Target, an OmpA-like domain-containing protein from Gammaproteobacteria (possibly one domain of it): MRECMLTLAITMIAGSAWGSPQGIPCDDGKRYYTLAREAGSAQDFTAASDWLRKSVTACDSYAAWHLLGTAYQKQRRLAESLDAYEQAVVHAPTRNQAALSMARYGTVLALNGQRFEALTMLERAIDTHASPPSWIREHARELDRSLAEAPVASESIKRSLASQEFGLLALNRISANDEPVEPDRARVRIPINYKLDSTEMDELTRDNIEALGQALASNDYADRSFTLIGHTDVRGSRAYNLALSQRRAAAARDTLEARFPGLRGRLRVSGAGESRPRYPGEDLPESDHRLNRRLEVIVN

Starting design, a 79-residue minibinder: MDDKVYRDILEYIKDPENRKRMEKILRHAGQNPDDSDEEMAAALPGLIEKVFRESPSPSAYPKTPEKLESPPFSLGPTE

The site is mostly helical. Binder helix 1 lies against target Arg31, Tyr32, Leu35, Trp51 and Lys54, and helix 2 meets Trp51 and the stretch from Glu38 to Ala47. The binder's long C-terminal loop runs past target Tyr33 and Phe45 toward Arg104 and Trp135. All structures and binding changes here are computed, and none is confirmed by measurement. Each trial modifies the reference, meaning the best design so far.

## Trial 1: D8R

Asp8, in binder helix 1, hydrogen-bonds to target Tyr32 and forms a salt bridge with Lys54. One would expect the D8R variant to bind far more weakly than the reference. No reliable pose emerges, plausibly because arginine puts a long, positive side chain beside that lysine.

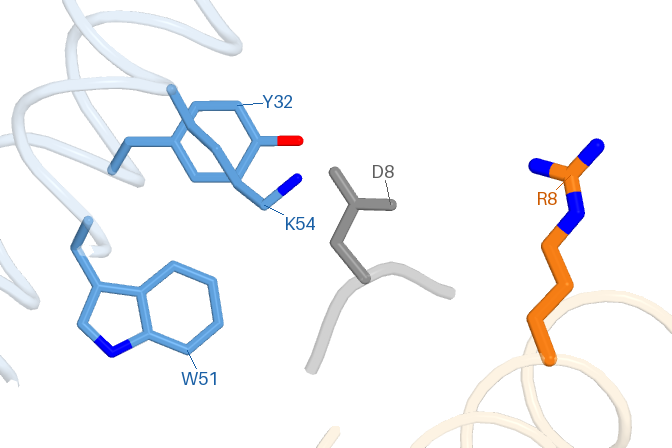
D8R laid onto the reference pose, with the old side chain gray, the new one orange and target Tyr32, Trp51 and Lys54 blue. Here and below, any dashes link polar atoms that lie close in one sampled model; the discussion ignores those that don't recur across predictions.

## Trial 2: S59D

Ser59, in the binder's long loop, has no stable target contact. From what the model says, S59D likely diminishes binding. The aspartate finds no partner either and the binder adopts a different pose, so direct contacts do not explain the loss.

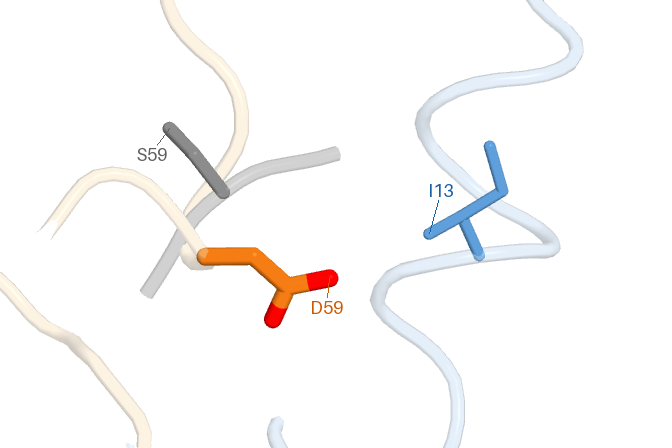
S59D with target Ile13, the reference laid onto the new pose.

## Trial 3: G46Y+A60E

Neither Gly46 in binder helix 3 nor Ala60 in the loop consistently touches the target. Predicted binding under G46Y+A60E is impaired. The variant cannot be placed with confidence, and the cause could lie with either substitution.

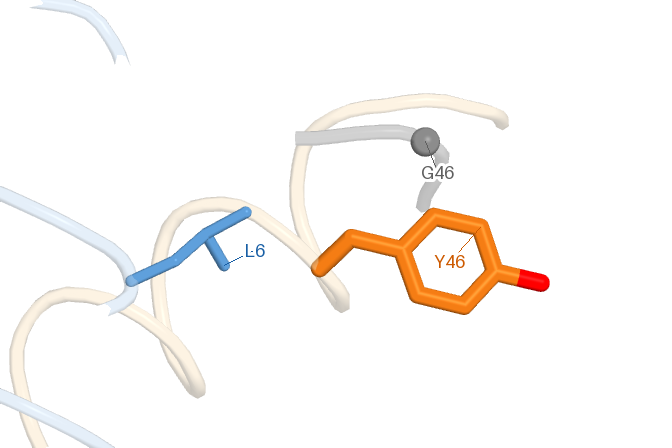
G46Y laid onto the reference pose, with target Leu6.

## Trial 4: I9R+S59A

Binder Ile9, in helix 1, rests against target Leu35 and Trp51, while binder Ser59 has no steady partner. As a result of I9R+S59A, much predicted affinity is lost. No dependable pose remains. A charge forced into a hydrophobic contact is the likely cause, although I9R is not tested alone.

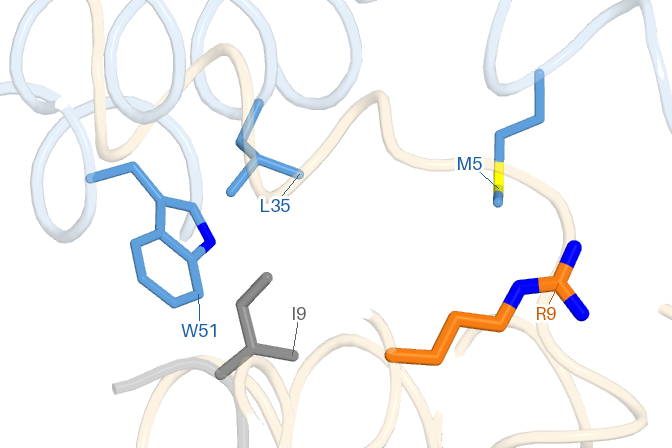
I9R laid onto the reference pose, with target Met5, Leu35 and Trp51.

## Trial 5: Y12L

Tyr12, in binder helix 1, lies against target Trp51. The Y12L variant would be expected to bind much more weakly than the reference. Its placement is uncertain. Leucine is hydrophobic too, which suggests that this position needs tyrosine's flat ring, reach or hydroxyl.

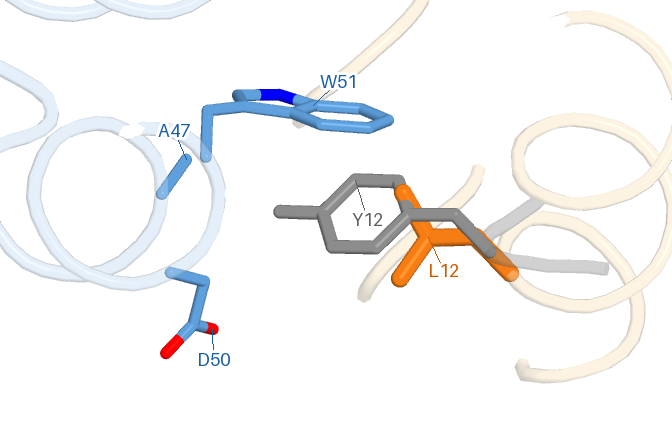
Y12L with target Ala47, Asp50 and Trp51.

## Trial 6: E54D

Glu54, in binder helix 3, makes no lasting contact with the target. According to the model, E54D likely has no effect on binding. The pose shifts and binder Glu49 meets target Ile13, but the shorter acid stays unengaged, probably explaining the tolerance. The reference is unchanged.

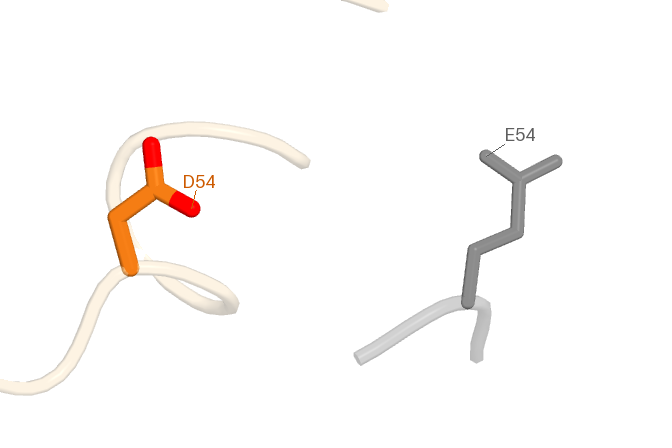
E54D, the reference laid onto the new pose, with no target residue close enough to draw.

## Trial 7: K24V

Lys24, in binder helix 2, touches target Ala42 and hydrogen-bonds to its backbone. Modelled binding under K24V is preserved. Valine loses those contacts, and the shifted pose also drops the hydrogen bond from binder Glu69 to target His66. Both links appear dispensable, though the substitution is not kept.

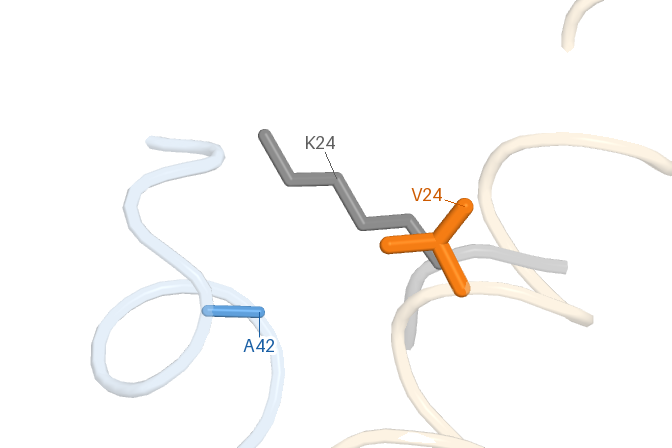
K24V with target Ala42.

## Trial 8: Y61F

Binder Tyr61, in the loop, hydrogen-bonds to the backbone of target Gly29 and contacts target Lys30, Ser61 and Ala63. With Y61F, computed affinity is neither gained nor lost. Phenylalanine, lacking the hydroxyl, holds no steady contact in the different pose that results. The loop may have several comparable arrangements, and the reference retains tyrosine.

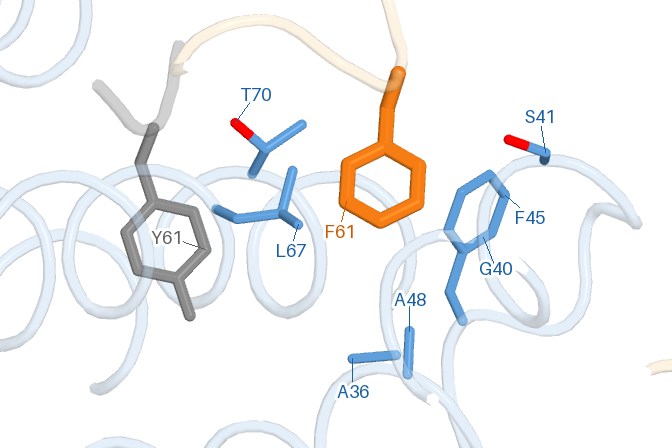
Y61F with target residues including Phe45, Leu67 and Thr70, the reference laid onto the new pose.

## Trial 9: S59W

The binder's unengaged Ser59 becomes tryptophan. One would expect the S59W variant to bind about as tightly as the reference. In a different pose, the ring reaches target Tyr62 and Gln97, but the rearrangement may cancel any benefit. Serine stays.

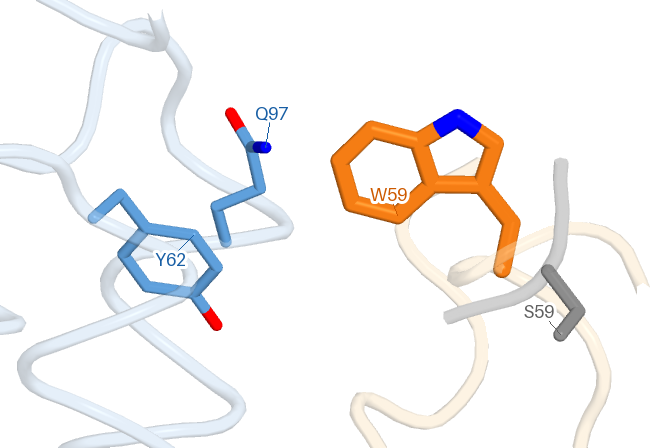
S59W with target Tyr62 and Gln97, the reference laid onto the new pose.

## Trial 10: K63M

Lys63, in the binder loop, only grazes target Tyr62 and Gln97. The model suggests that K63M leaves binding much as it is. Methionine has no stable partner. As the pose shifts, binder Pro72 meets target Arg37 and binder Phe73 meets target Gly40 and Phe45, while binder Glu69 loses its hydrogen bond to target His66. These changes may offset one another, and the reference stands.

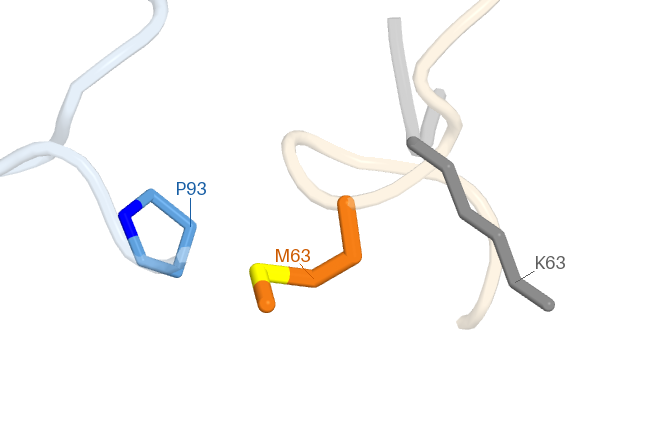
K63M with target Pro93, the reference laid onto the new pose.

## Trial 11: F52L

Phe52, in binder helix 3, just brushes target Arg31. Predicted binding under F52L is improved, and the variant becomes the reference. Leucine settles against target Thr34, and the shifted pose brings binder Ile48 onto target Thr34 and Leu35. Binder Tyr12 gains a hydrogen bond to target Asp50, while binder Tyr61 loses its bond to target Gly29. The smaller side chain probably lets helix 3 sit closer.

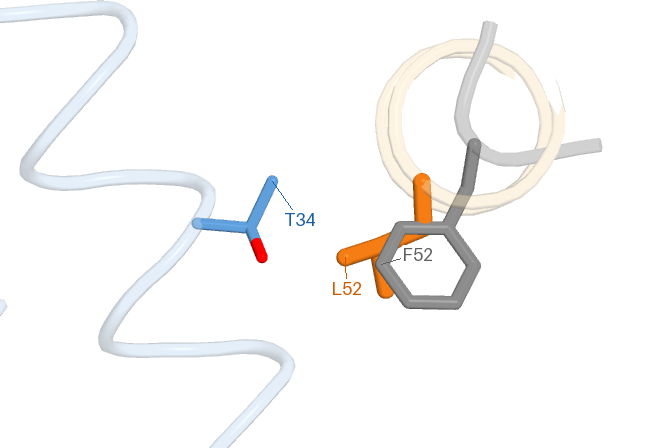
F52L with target Thr34, the earlier binder laid onto the new pose.

## Trial 12: H28Q+I48Q

His28, in binder helix 2, contacts target Ser41 and Ala42, and Ile48 in helix 3 covers target Arg31, Thr34 and Leu35. H28Q+I48Q results in a large loss of predicted affinity. No convincing pose is found. Polar glutamine may suit the isoleucine's largely nonpolar contact poorly, but removing the histidine could also contribute.

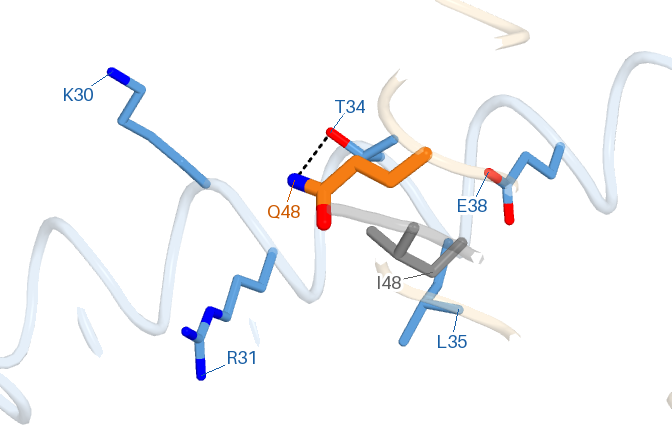
I48Q with target residues including Arg31, Thr34 and Leu35.

## Trial 13: K4P+H28N

Lys4, in binder helix 1, lightly touches target Asp28 and Tyr32, and binder His28 sits against target Ser41 and Ala42. One would expect K4P+H28N to bind more weakly than the reference. Proline keeps the faint contacts, while asparagine only skims Ala42. The pose shifts, parting binder Tyr12 from target Asp50 and bringing binder Asp3 near the like-charged target Asp28. Either a proline-altered helix start or asparagine's shorter reach could be responsible.

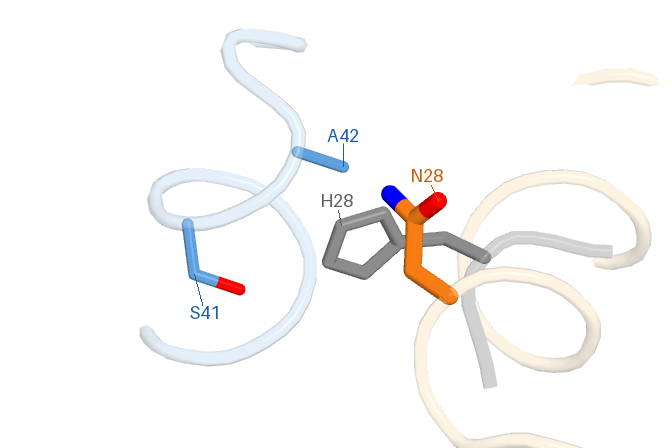
H28N with target Ser41 and Ala42.

## Trial 14: D8W+L68T

Binder Asp8 bonds to target Tyr32 and Lys54 and touches Trp51. In the current reference, binder loop residue Leu68 leans on target His139, and its backbone hydrogen-bonds to target Gln73. From what the model says, D8W+L68T likely diminishes binding sharply. There is no trustworthy pose. Replacing the small acid with a bulky ring is a plausible cause, though the share of L68T is unknown.

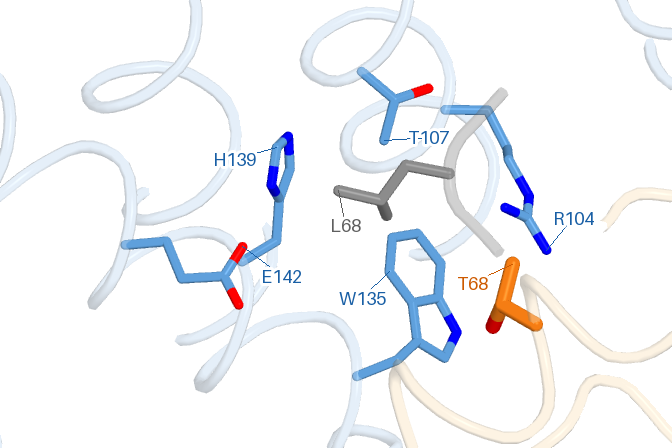
L68T laid onto the reference pose, with target residues including Arg104, Trp135 and His139.

## Trial 15: D35L

Binder Asp35 lies in a loop between helices 2 and 3, without a steady target contact. Computed binding under D35L is improved, and the substitution joins F52L in the reference. Leucine makes no steady contact either, so the interface offers no explanation for the gain.

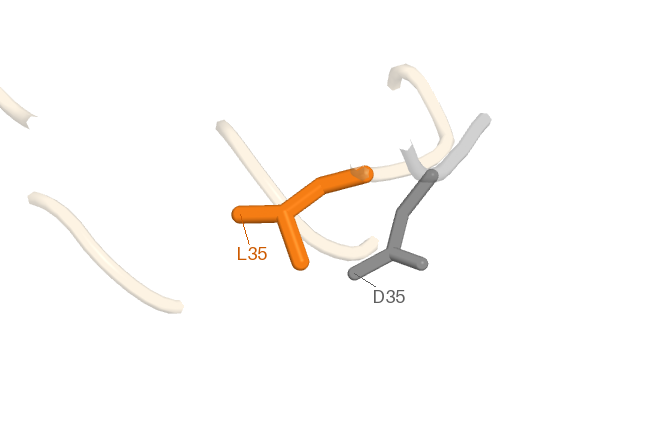
D35L, with no target residue close enough to draw.

## Trial 16: D8Y+E66T

Binder Asp8 engages target Tyr32, Trp51 and Lys54. Glu66, in the binder loop, forms a salt bridge with target Arg104 and touches Trp135. As a result of D8Y+E66T, a great deal of predicted affinity is lost. The model settles on no clear pose. Removing two acids that each pair with a positive target residue is the likely reason, though their effects cannot be separated.

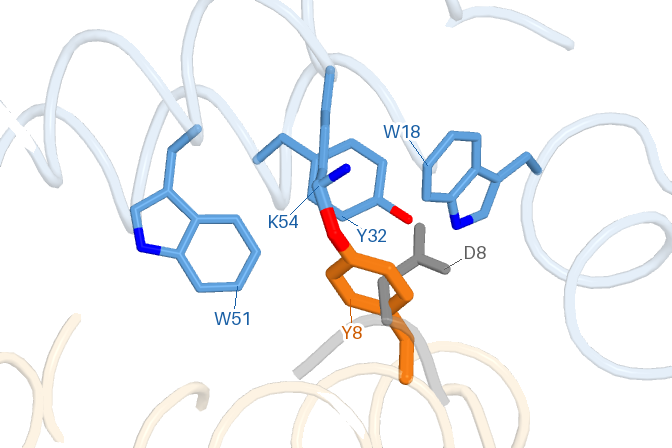
D8Y with target Trp18, Tyr32, Trp51 and Lys54.

## Trial 17: A60G+F73M

In the binder loop, Ala60 has no stable partner, while Phe73 nestles among target Gly40, Phe45, Ala48, Leu52, Leu67, Thr70 and Ala71. One would expect the A60G+F73M variant to bind more tightly than the reference, and both substitutions are kept. Glycine only grazes target Lys30, and methionine target His139.

In the shifted pose, binder Glu49 gains a salt bridge with target Arg31, and binder Asp8 and Tyr61 pack against target Lys54 and Gly29, respectively. Binder Glu66 leaves target Arg104 and Trp135, and binder Leu68 leaves target His139. The benefit may come from this wider rearrangement, and neither substitution can be credited alone.

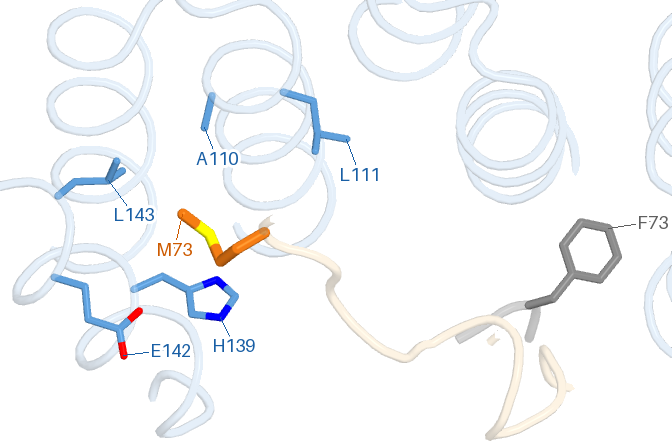
F73M with target residues including Leu111, His139 and Leu143, the earlier binder laid onto the new pose.

## The best design and what the target favors

The best design carries D35L+F52L+A60G+F73M and is predicted to bind far better than the start, with a confidently modelled interface: MDDKVYRDILEYIKDPENRKRMEKILRHAGQNPDLSDEEMAAALPGLIEKVLRESPSPSGYPKTPEKLESPPMSLGPTE

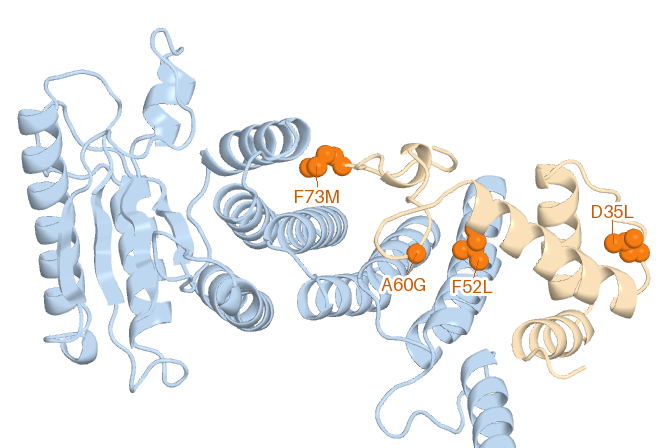
The whole final complex, with the target pale blue, the binder pale orange and side chains that differ from the start as orange spheres.

The predictions favor a binder whose helix 1 is anchored around target Trp51. Position 8 suits a small acid beside target Tyr32 and Lys54, position 9 a hydrophobic side chain against target Leu35 and Trp51, and position 12 a tyrosine that covers Trp51 and hydrogen-bonds to target Asp50.

In helix 2, they favor keeping His28 against target Ser41 and Ala42, and in helix 3, nonpolar Ile48 against target Thr34 and Leu35. As for position 9, that evidence comes only from paired substitutions. Binder Asp3 and Glu49 add salt bridges to target Arg31, as binder Arg21 does to target Asp44. Leucine is preferred to phenylalanine at binder position 52 and to aspartate at 35, although neither leucine is a main contact in the final complex.

The long loop appears more adaptable. It ends up with Tyr61 on target Lys30 and Tyr33, Leu68 on target Phe45 and Leu67, and Glu69 paired with target Arg104, but extra loop contacts do not reliably improve predicted binding. The predictions argue against positive or bulky residues at binder position 8, leucine at 12 and aspartate at 59, and more tentatively against charged or polar replacements at 9 and 48.